The target is a Barstar (barnase inhibitor) domain-containing protein from Actinomycetes.

Target sequence: MSGPRGRVEVVGEGDLLEAVEAADGGDVRVYSISTAGRSDRRGFFDAVRESLPLDPPLAGSRSWDALADSLWGGINSLGGPSVLIIWRGSAGFRELSPDEYGMACDVLNDVAESLGDPAATAGDPKNVTVFIVQD

Starting nanobody, numbered sequentially rather than by an antibody scheme: QVQLQESGGGLEQPGGSLRLSCATSGVDGGFLPMGWYRQAPGKQRELVATFLDEPSQIYADFVEGRFTISRDNAKNTVYLQMNGLRPEDTAVYYCHAIRIDPETGLLTSYWGQGTQVTVSS

Here is the predicted structure of the unmutated complex.
């Protein structure tokens, strides 16, 4: 069982405000997802489809590898050197589906680390950070 | 064209109350954060209160529980209820919002024109 680590961080509202203000006018793209009212894997996949860049589109909710590939492709296609993902409303998912929550955190971290690797990105890496907003 | 429109400023006595409103036009929401800054003569602009999400608000220490920020999600309007006003609250109050474009992830900062709050004995 794993949870937030590496490029996936739990933050409070003050740190979130500071990060958003610092990103304003800079080379940072910001995306926000919410799993409020959604407590399982399908809910997480739906949140990702609704709010994050995906390439190719993600049709199902059963394959974490498919989610990782689609998210990697979507973010890699963006311009600019930095991406911040803000994840709100995670407490229900964490409490009711802790194994799936752990897998979601692992996938997000693995995608973010891979996007930061010049070898994996043909010399065009991105600094990708995921903030889980503490409720 | 995105615009922030403040209203509700004015002249008040110490201990009095005012309610500021900030409404957006020209866009369908998507603001994070949205709130209030103030600037008194000769001082730097400073945060008063900001709304990041419905359960999440940030207040400056000098507010000391006297002001309450709230949002009407249907109207994309943020309010600042100001109670227990003091002469040191005299300032121009500015609405500020940062919009995140959901497709591109790009941020744009918006400021209102400001509304004067004056508290005199």
């Amino acid at each position: 069982m794993s949870g937030p680590r590496g490029r996936v961080e739990v933050v409070g509202e003050g740190d979130l405000l500071e990060a958003v203000e610092a990103a304003d006018g800079g080379d940072v793209r910001v995306y926000s997802i919410s799993t409020a009212g959604r407590s399982d894997r399908r809910g997480f996949f739906d949140a990702v489809r609704e709010s994050l860049p995906l390439d190719p589109p993600l049709a199902g909710s059963r394959s974490w590898d498919a989610l990782a590939d689609s998210l990697w492709g979507g973010i890699n296609s963006l311009g600019g050197p930095s991406v911040l993902i803000i994840w709100r409303g995670s407490a229900g998912f964490r409490e009711l589906s802790p194994d799936e929550y752990g897998m979601a955190c692992d996938v997000l971290n693995d995608v973010a680390e891979s996007l930061g690797d010049p070898a994996a990105t043909a010399g065009d890496p991105k600094n990708v950070t995921v903030f889980i907003v503490q409720d | 064209q995105v615009q922030l429109q403040e209203s509700g400023g004015g002249l008040e006595q110490p201990g009095g109350s005012l309610r500021l409103s900030c409404a957006t036009s020209g866009v369908d929401g998507g603001f994070l954060p949205m709130g209030w800054y103030r600037q008194a003569p000769g001082k730097q602009r400073e945060l008063v209160a900001t709304f990041l999400d419905e359960p999440s608000q940030i207040y400056a220490d000098f507010v000391e529980g006297r002001f309450t920020i709230s949002r009407d999600n249907a109207k994309n309007t943020v309010y600042l209820q100001m109670n227990g006003l003091r002469p040191e609250d005299t300032a121009v109050y500015y609405c500020h919002a940062i919009r995140i474009d959901p497709e591109t992830g790009l941020l744009t900062s918006y400021w209102g024109q400001g509304t004067q709050v004056t508290v005199s004995s």

All structures and binding effects described here are computed predictions, not measurements.

Round 1 makes two changes in the binder's CDR3 loop, I98G and I100V. I98 rests against target V20, E21 and D24, while I100 touches target V30. The changed binder should bind far less avidly than the starting design, which remains the incumbent, the best design so far. No reliable bound arrangement emerges, so there are no new contacts to inspect. Glycine is the natural suspect, since it removes a whole hydrophobic side chain and loosens the backbone, but this round cannot separate the changes.

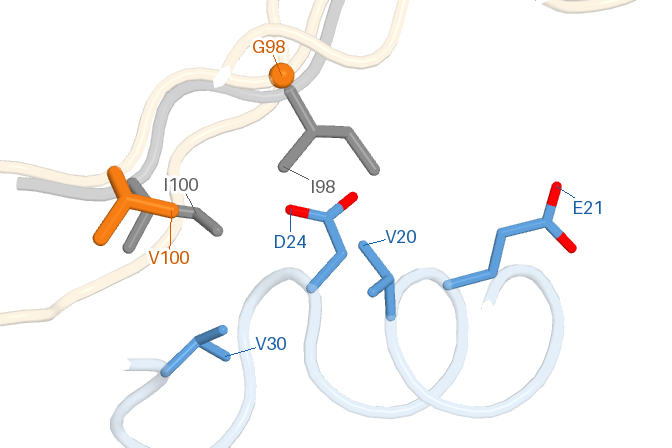
I98G and I100V beside target V20, E21, D24 and V30, with old side chains gray, new ones orange and target residues blue. Throughout, dashed lines are the polar contacts of just the one model drawn; the discussion ignores those that don't recur across predictions.

Round 2 pairs I58H in CDR2 with P102L in CDR3. I58 lies against target E13 and L17, and P102 only grazes target Y31 and S51. The predicted consequence is a large loss of binding. Again the binder cannot be placed with confidence. A polar histidine ring may be a poor partner for target L17, though no contacts are available to test that idea.

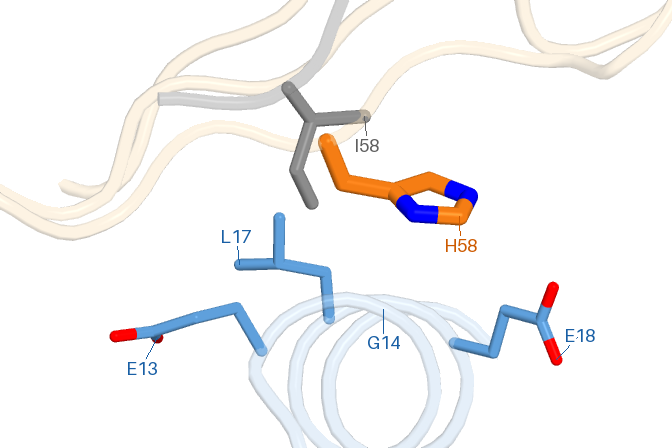
I58H with target E13, G14, L17 and E18.

Round 3 tries P102A and S109K, both in CDR3. The proline brushes target Y31 and S51, and the serine just reaches target D24. What the pair does to predicted binding is strengthen it, and this design becomes the incumbent. A102 stays as peripheral as the proline, whereas K109 hydrogen-bonds to the backbone of target E21 and A23. Binder H96 also gains a hydrogen bond to E21. Lysine plausibly suits the exposed carbonyls at the end of this target helix, but removing the proline could also help the loop settle.

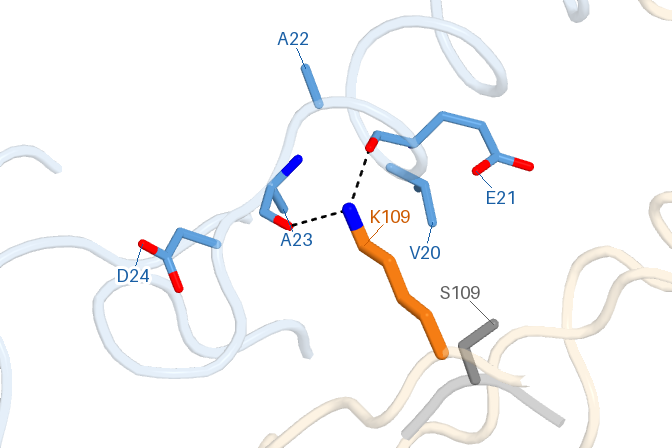
S109K beside the target stretch from V20 to D24.

Round 4 combines D53E in CDR2 with I100V. D53 forms a salt bridge with target R88 but sits near the like-charged target E13, and I100 touches target V30. When the pair is modeled, the complex is about as stable as before, so the incumbent stays. E53 keeps the salt bridge and escapes E13, while V100 still reaches V30. Tolerance of valine here points toward I98G as the trouble in round 1.

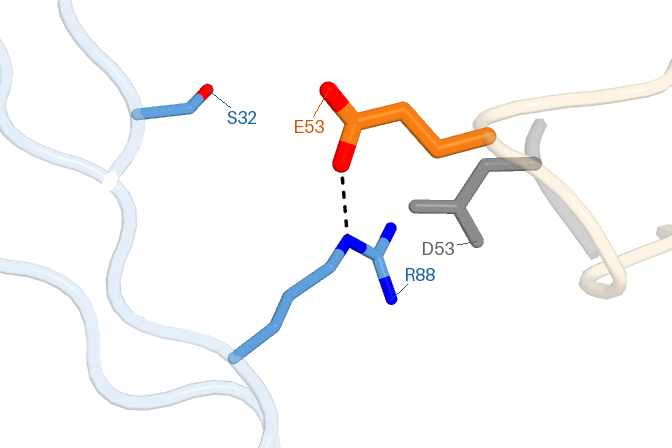
D53E with target S32 and R88.

Round 5 introduces L52V in CDR2 along with I100M. L52 contacts target E13 and L16, and I100 meets target V30. Built into the incumbent, these changes are expected to roughly preserve binding, and neither is kept. V52 touches target L16 and L17, and M100 holds on to V30. Both sites appear to accept more than one hydrophobic shape.

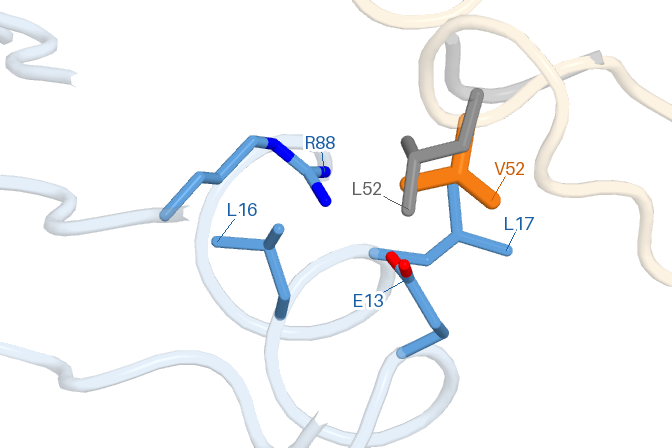
L52V among target E13, L16, L17 and R88.

Round 6 tests P33L in CDR1 and L106P in CDR3. P33 sits on target L17, and L106 lies along target R29. This binder should bind less avidly than the incumbent and is set aside. Despite its size, L33 only skims target L17 and E21, while P106 contacts target G26 instead of R29. Binder T50 also loses L17. Leucine may fit poorly against the helix, or proline may distort the loop beside the target strand.

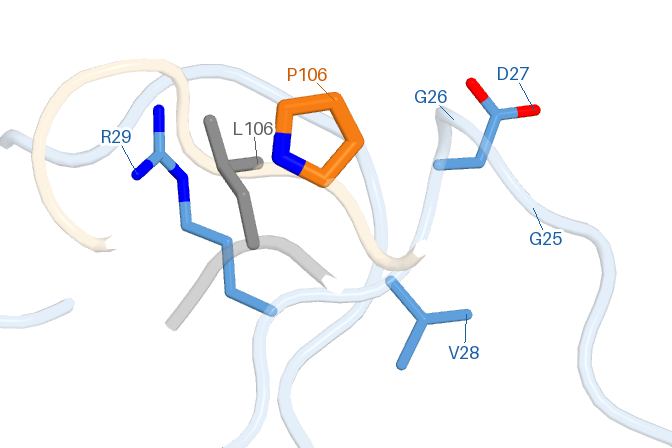
L106P beside target residues G25 through R29.

Round 7 makes P33V and D53E. P33 touches target L17, and D53 pairs with target R88 close to target E13. The computed result is a gain in binding, and both changes enter the incumbent. V33 keeps L17, while E53 retains the salt bridge, hydrogen-bonds to target S32 and leans on target I86. Binder L32 and L47 now reach target V20 and L17, respectively. Since D53E brought no gain in round 4, valine or the combination probably matters, perhaps by seating the binder more snugly on the helix.

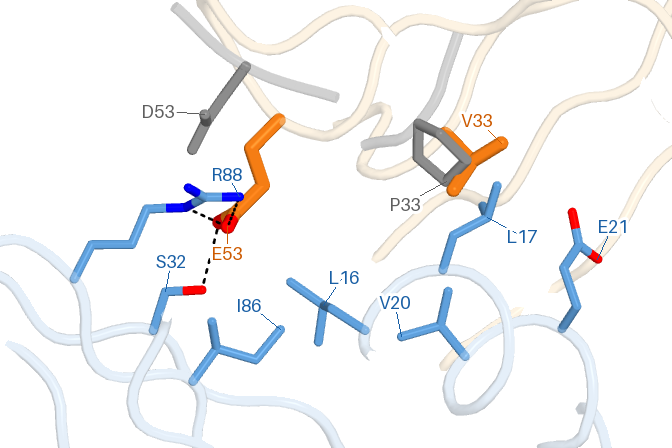
P33V and D53E with target L17, V20, S32, I86 and R88.

Round 8 brings L52I and E53R. L52 covers target E13, L16 and L17, and E53 engages target S32, I86 and R88. The predicted effect is to leave binding about as it is, and the incumbent stands. I52 keeps the leucine's contacts and adds a backbone hydrogen bond to R88. R53 still lies against R88, now placing like charges together. The salt bridge therefore seems dispensable, although gains elsewhere may mask its loss.

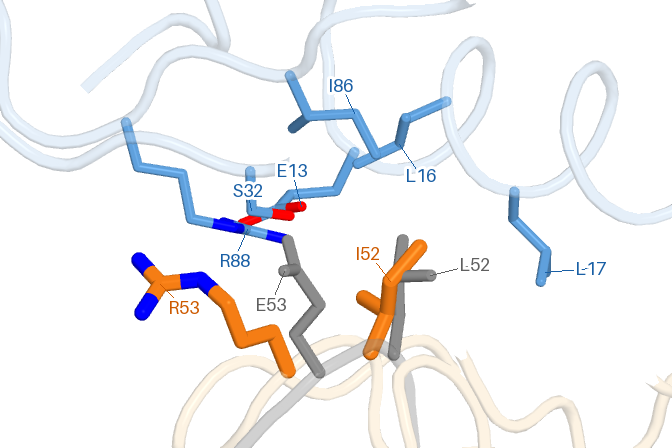
L52I and E53R with target E13, L16, L17, S32, I86 and R88.

Round 9 puts L52E and I58Y into CDR2. Both old residues touch target E13 and L17, and L52 also reaches target L16. When these changes are modeled, the complex is strongly destabilized. E52 gives up the hydrophobic contacts, approaches the negative E13 and takes over the salt bridge to target R88 from binder E53. Y58 rests on target G14 and L17. A charge in this largely oily patch is a likely cost, though the bulky tyrosine may share the blame.

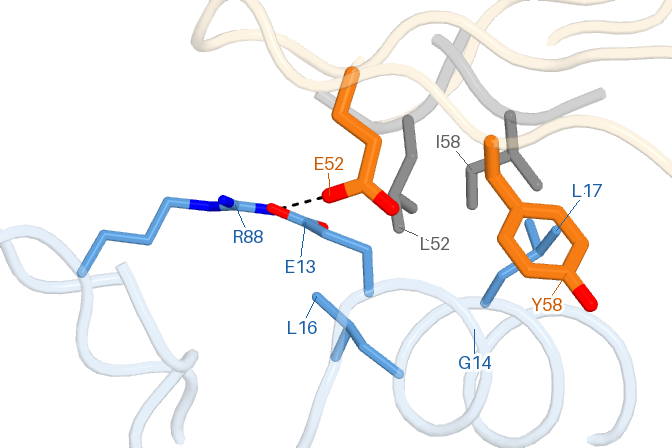
L52E and I58Y with target E13, G14, L16, L17 and R88.

Round 10 changes CDR3 with I98M and L107F. I98 contacts target V20 and E21, while L107 touches target V30 and pairs its backbone with those of target G26 and V28. In the incumbent, the changes are predicted to leave affinity much the same, and they are not adopted. M98 retains V20. F107 spreads over target A23, D24, G25, V28 and V30 but lacks the backbone bonds, so broader packing may simply offset lost hydrogen bonding.

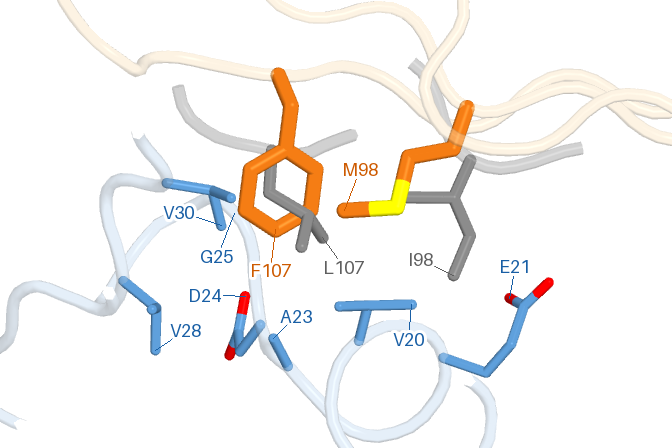
I98M and L107F with target V20, E21, A23, D24, G25, V28 and V30.

Round 11 tries I58V and K109S. I58 meets target E13 and L17, and K109 bonds to the backbone of target E21 and A23. This binder should bind about as avidly as the incumbent, which is retained. V58 keeps both of the isoleucine's partners, and S109 finds a hydrogen bond to target D24. That serine can return so cheaply cautions against crediting lysine alone for round 3.

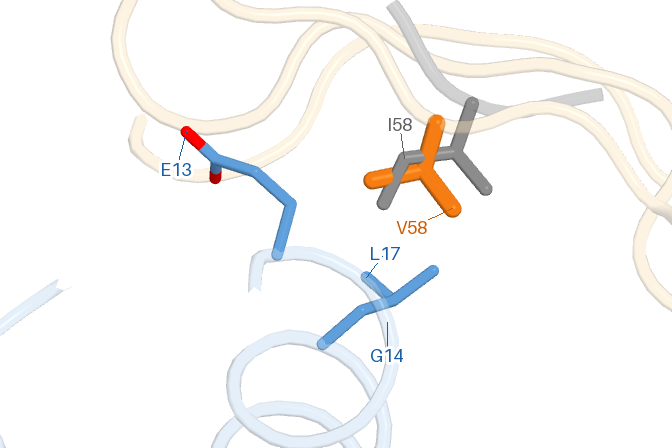
I58V beside target E13, G14 and L17.

Round 12 combines L32Q in CDR1 with I98L. Both old side chains touch target V20, and I98 also touches target E21. The prediction is no real difference in binding, so neither change is carried forward. Q32 has no stable partner on the target, while L98 still covers V20. The contact from binder L32 looks optional, and position 98 seems content with several sizeable hydrophobic residues.

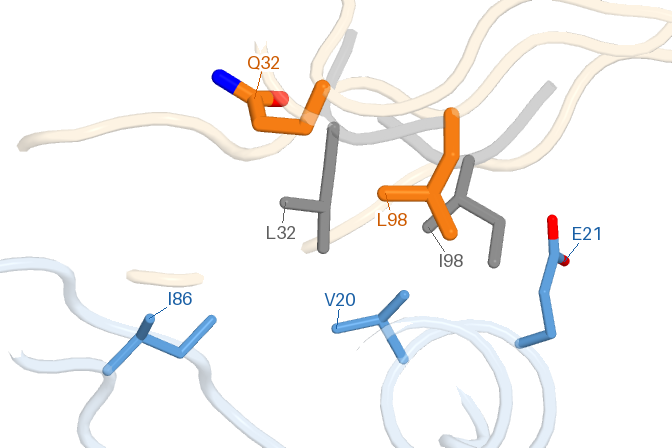
L32Q and I98L with target V20, E21 and I86.

Round 13 makes I58H and K109I. I58 lies on target E13 and L17, and K109 holds the helix end at target E21 and A23. What these changes do to computed binding is weaken it sharply. H58 touches only E13, and binder L52 also loses L17. I109 rests on target D24 but has no side-chain group for hydrogen bonding. Histidine at 58 has now accompanied large losses twice, suggesting that uncovering L17 is costly, although neither round isolates it.

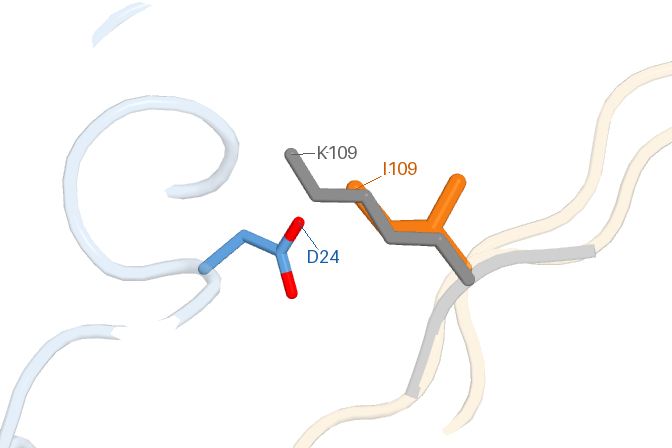
K109I near target D24, with the old binder laid onto the new pose.

Round 14 pairs T104Q in CDR3 with K109N. T104 makes a backbone hydrogen bond to target R29, and K109 engages target E21 and A23. In the model, the complex is greatly destabilized, and the incumbent stays. Q104 hydrogen-bonds to target R29 and Y31, and N109 to target D24, but binder H96 loses E21 and binder I98 loses target V20. A weaker grip on the helix is possible, yet I98 also lost V20 harmlessly in round 11. The contacts do not fully explain so large a drop.

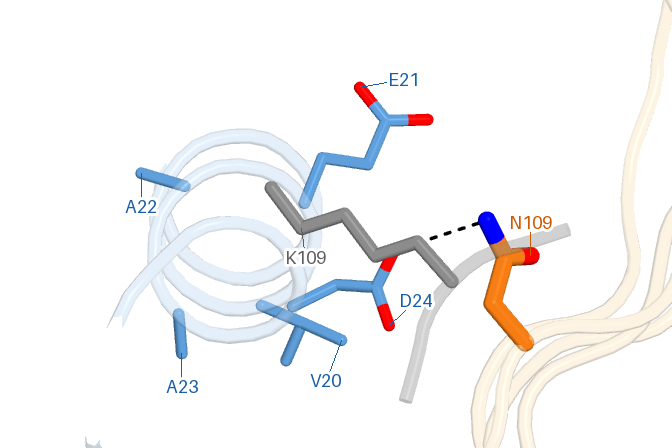
K109N beside target residues V20 through D24.

Round 15 tests I58V with G105R in CDR3. I58 contacts target E13 and L17, and G105 shares a backbone hydrogen bond with target V30. Engineered into the incumbent, the pair tightens predicted binding, and both changes are kept. V58 holds the same partners. R105 preserves the backbone pairing, lies against target R29 and Y31, and adds a hydrogen bond to the V30 backbone. Since I58V was part of a neutral pair in round 11, arginine is the likelier contributor, its long side chain covering strand surface that glycine cannot reach.

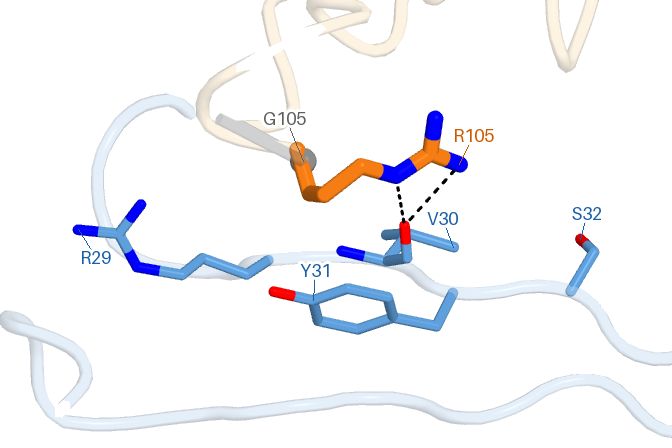
G105R along target R29, V30, Y31 and S32.

Round 16 introduces L52I and K109S. L52 touches target E13, L16 and L17 and has a backbone hydrogen bond to target R88, while K109 bonds to target E21 and A23. This binder should bind about as avidly as the incumbent and does not replace it. I52 contacts target L16 and V20 and keeps the R88 bond, and S109 hydrogen-bonds to target D24. Binder H96 and I98 lose the same contacts as in round 14, so those losses alone are unlikely to explain that result.

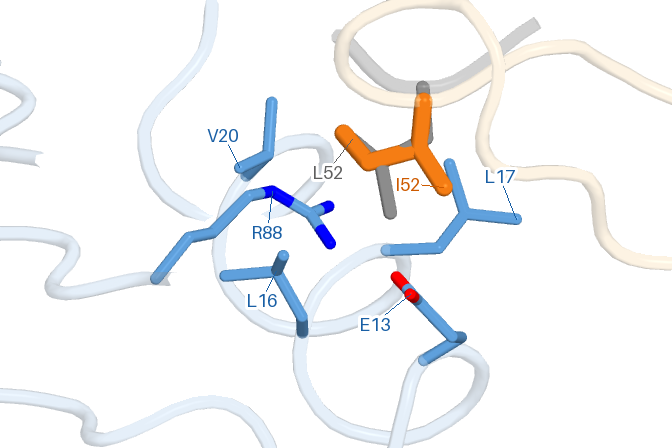
L52I among target E13, L16, L17, V20 and R88.

The best design overall comes from round 15. It carries P33V, D53E, I58V, P102A, G105R and S109K, and is predicted to bind far better than the start, with a confidently modeled interface.

Final sequence: QVQLQESGGGLEQPGGSLRLSCATSGVDGGFLVMGWYRQAPGKQRELVATFLEEPSQVYADFVEGRFTISRDNAKNTVYLQMNGLRPEDTAVYYCHAIRIDAETRLLTKYWGQGTQVTVSS

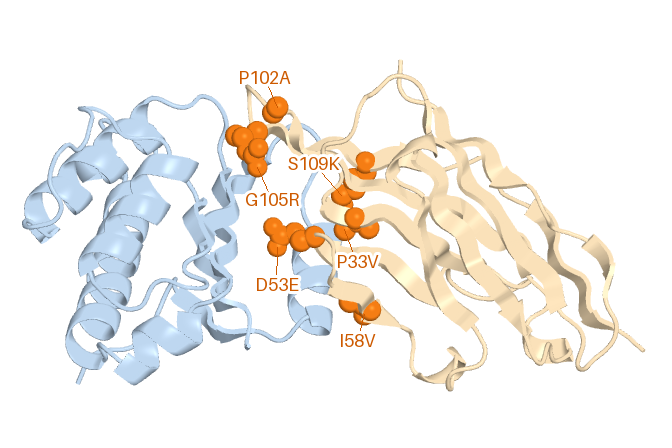
The whole final complex, with the target pale blue, the binder pale orange and side chains that differ from the start as orange spheres.

The predictions favor a binder that covers the target helix around L16, L17 and V20 with aliphatic side chains. On the binder, that means valine at 33, leucine, isoleucine or valine at 52, isoleucine or valine at 58, and a sizeable hydrophobic residue at 98. Polar groups border this patch: binder Y37 and H96 hydrogen-bond to target E21, and binder position 109 meets the helix end with lysine, though serine also serves.

Along the target strand from V28 to Y31, the predictions favor backbone pairing by CDR3, a hydrophobic residue at binder position 100 and arginine at 105. Glutamate at binder position 53 fits beside target S32, I86 and R88, but its charge appears negotiable.

The binder changes to avoid, each seen only alongside another, are glycine at 98, glutamate at 52, and histidine or tyrosine at 58. Isoleucine or asparagine at 109, leucine at 33 or 102, glutamine at 104 and proline at 106 also deserve caution, since they appear only in designs predicted to bind more weakly.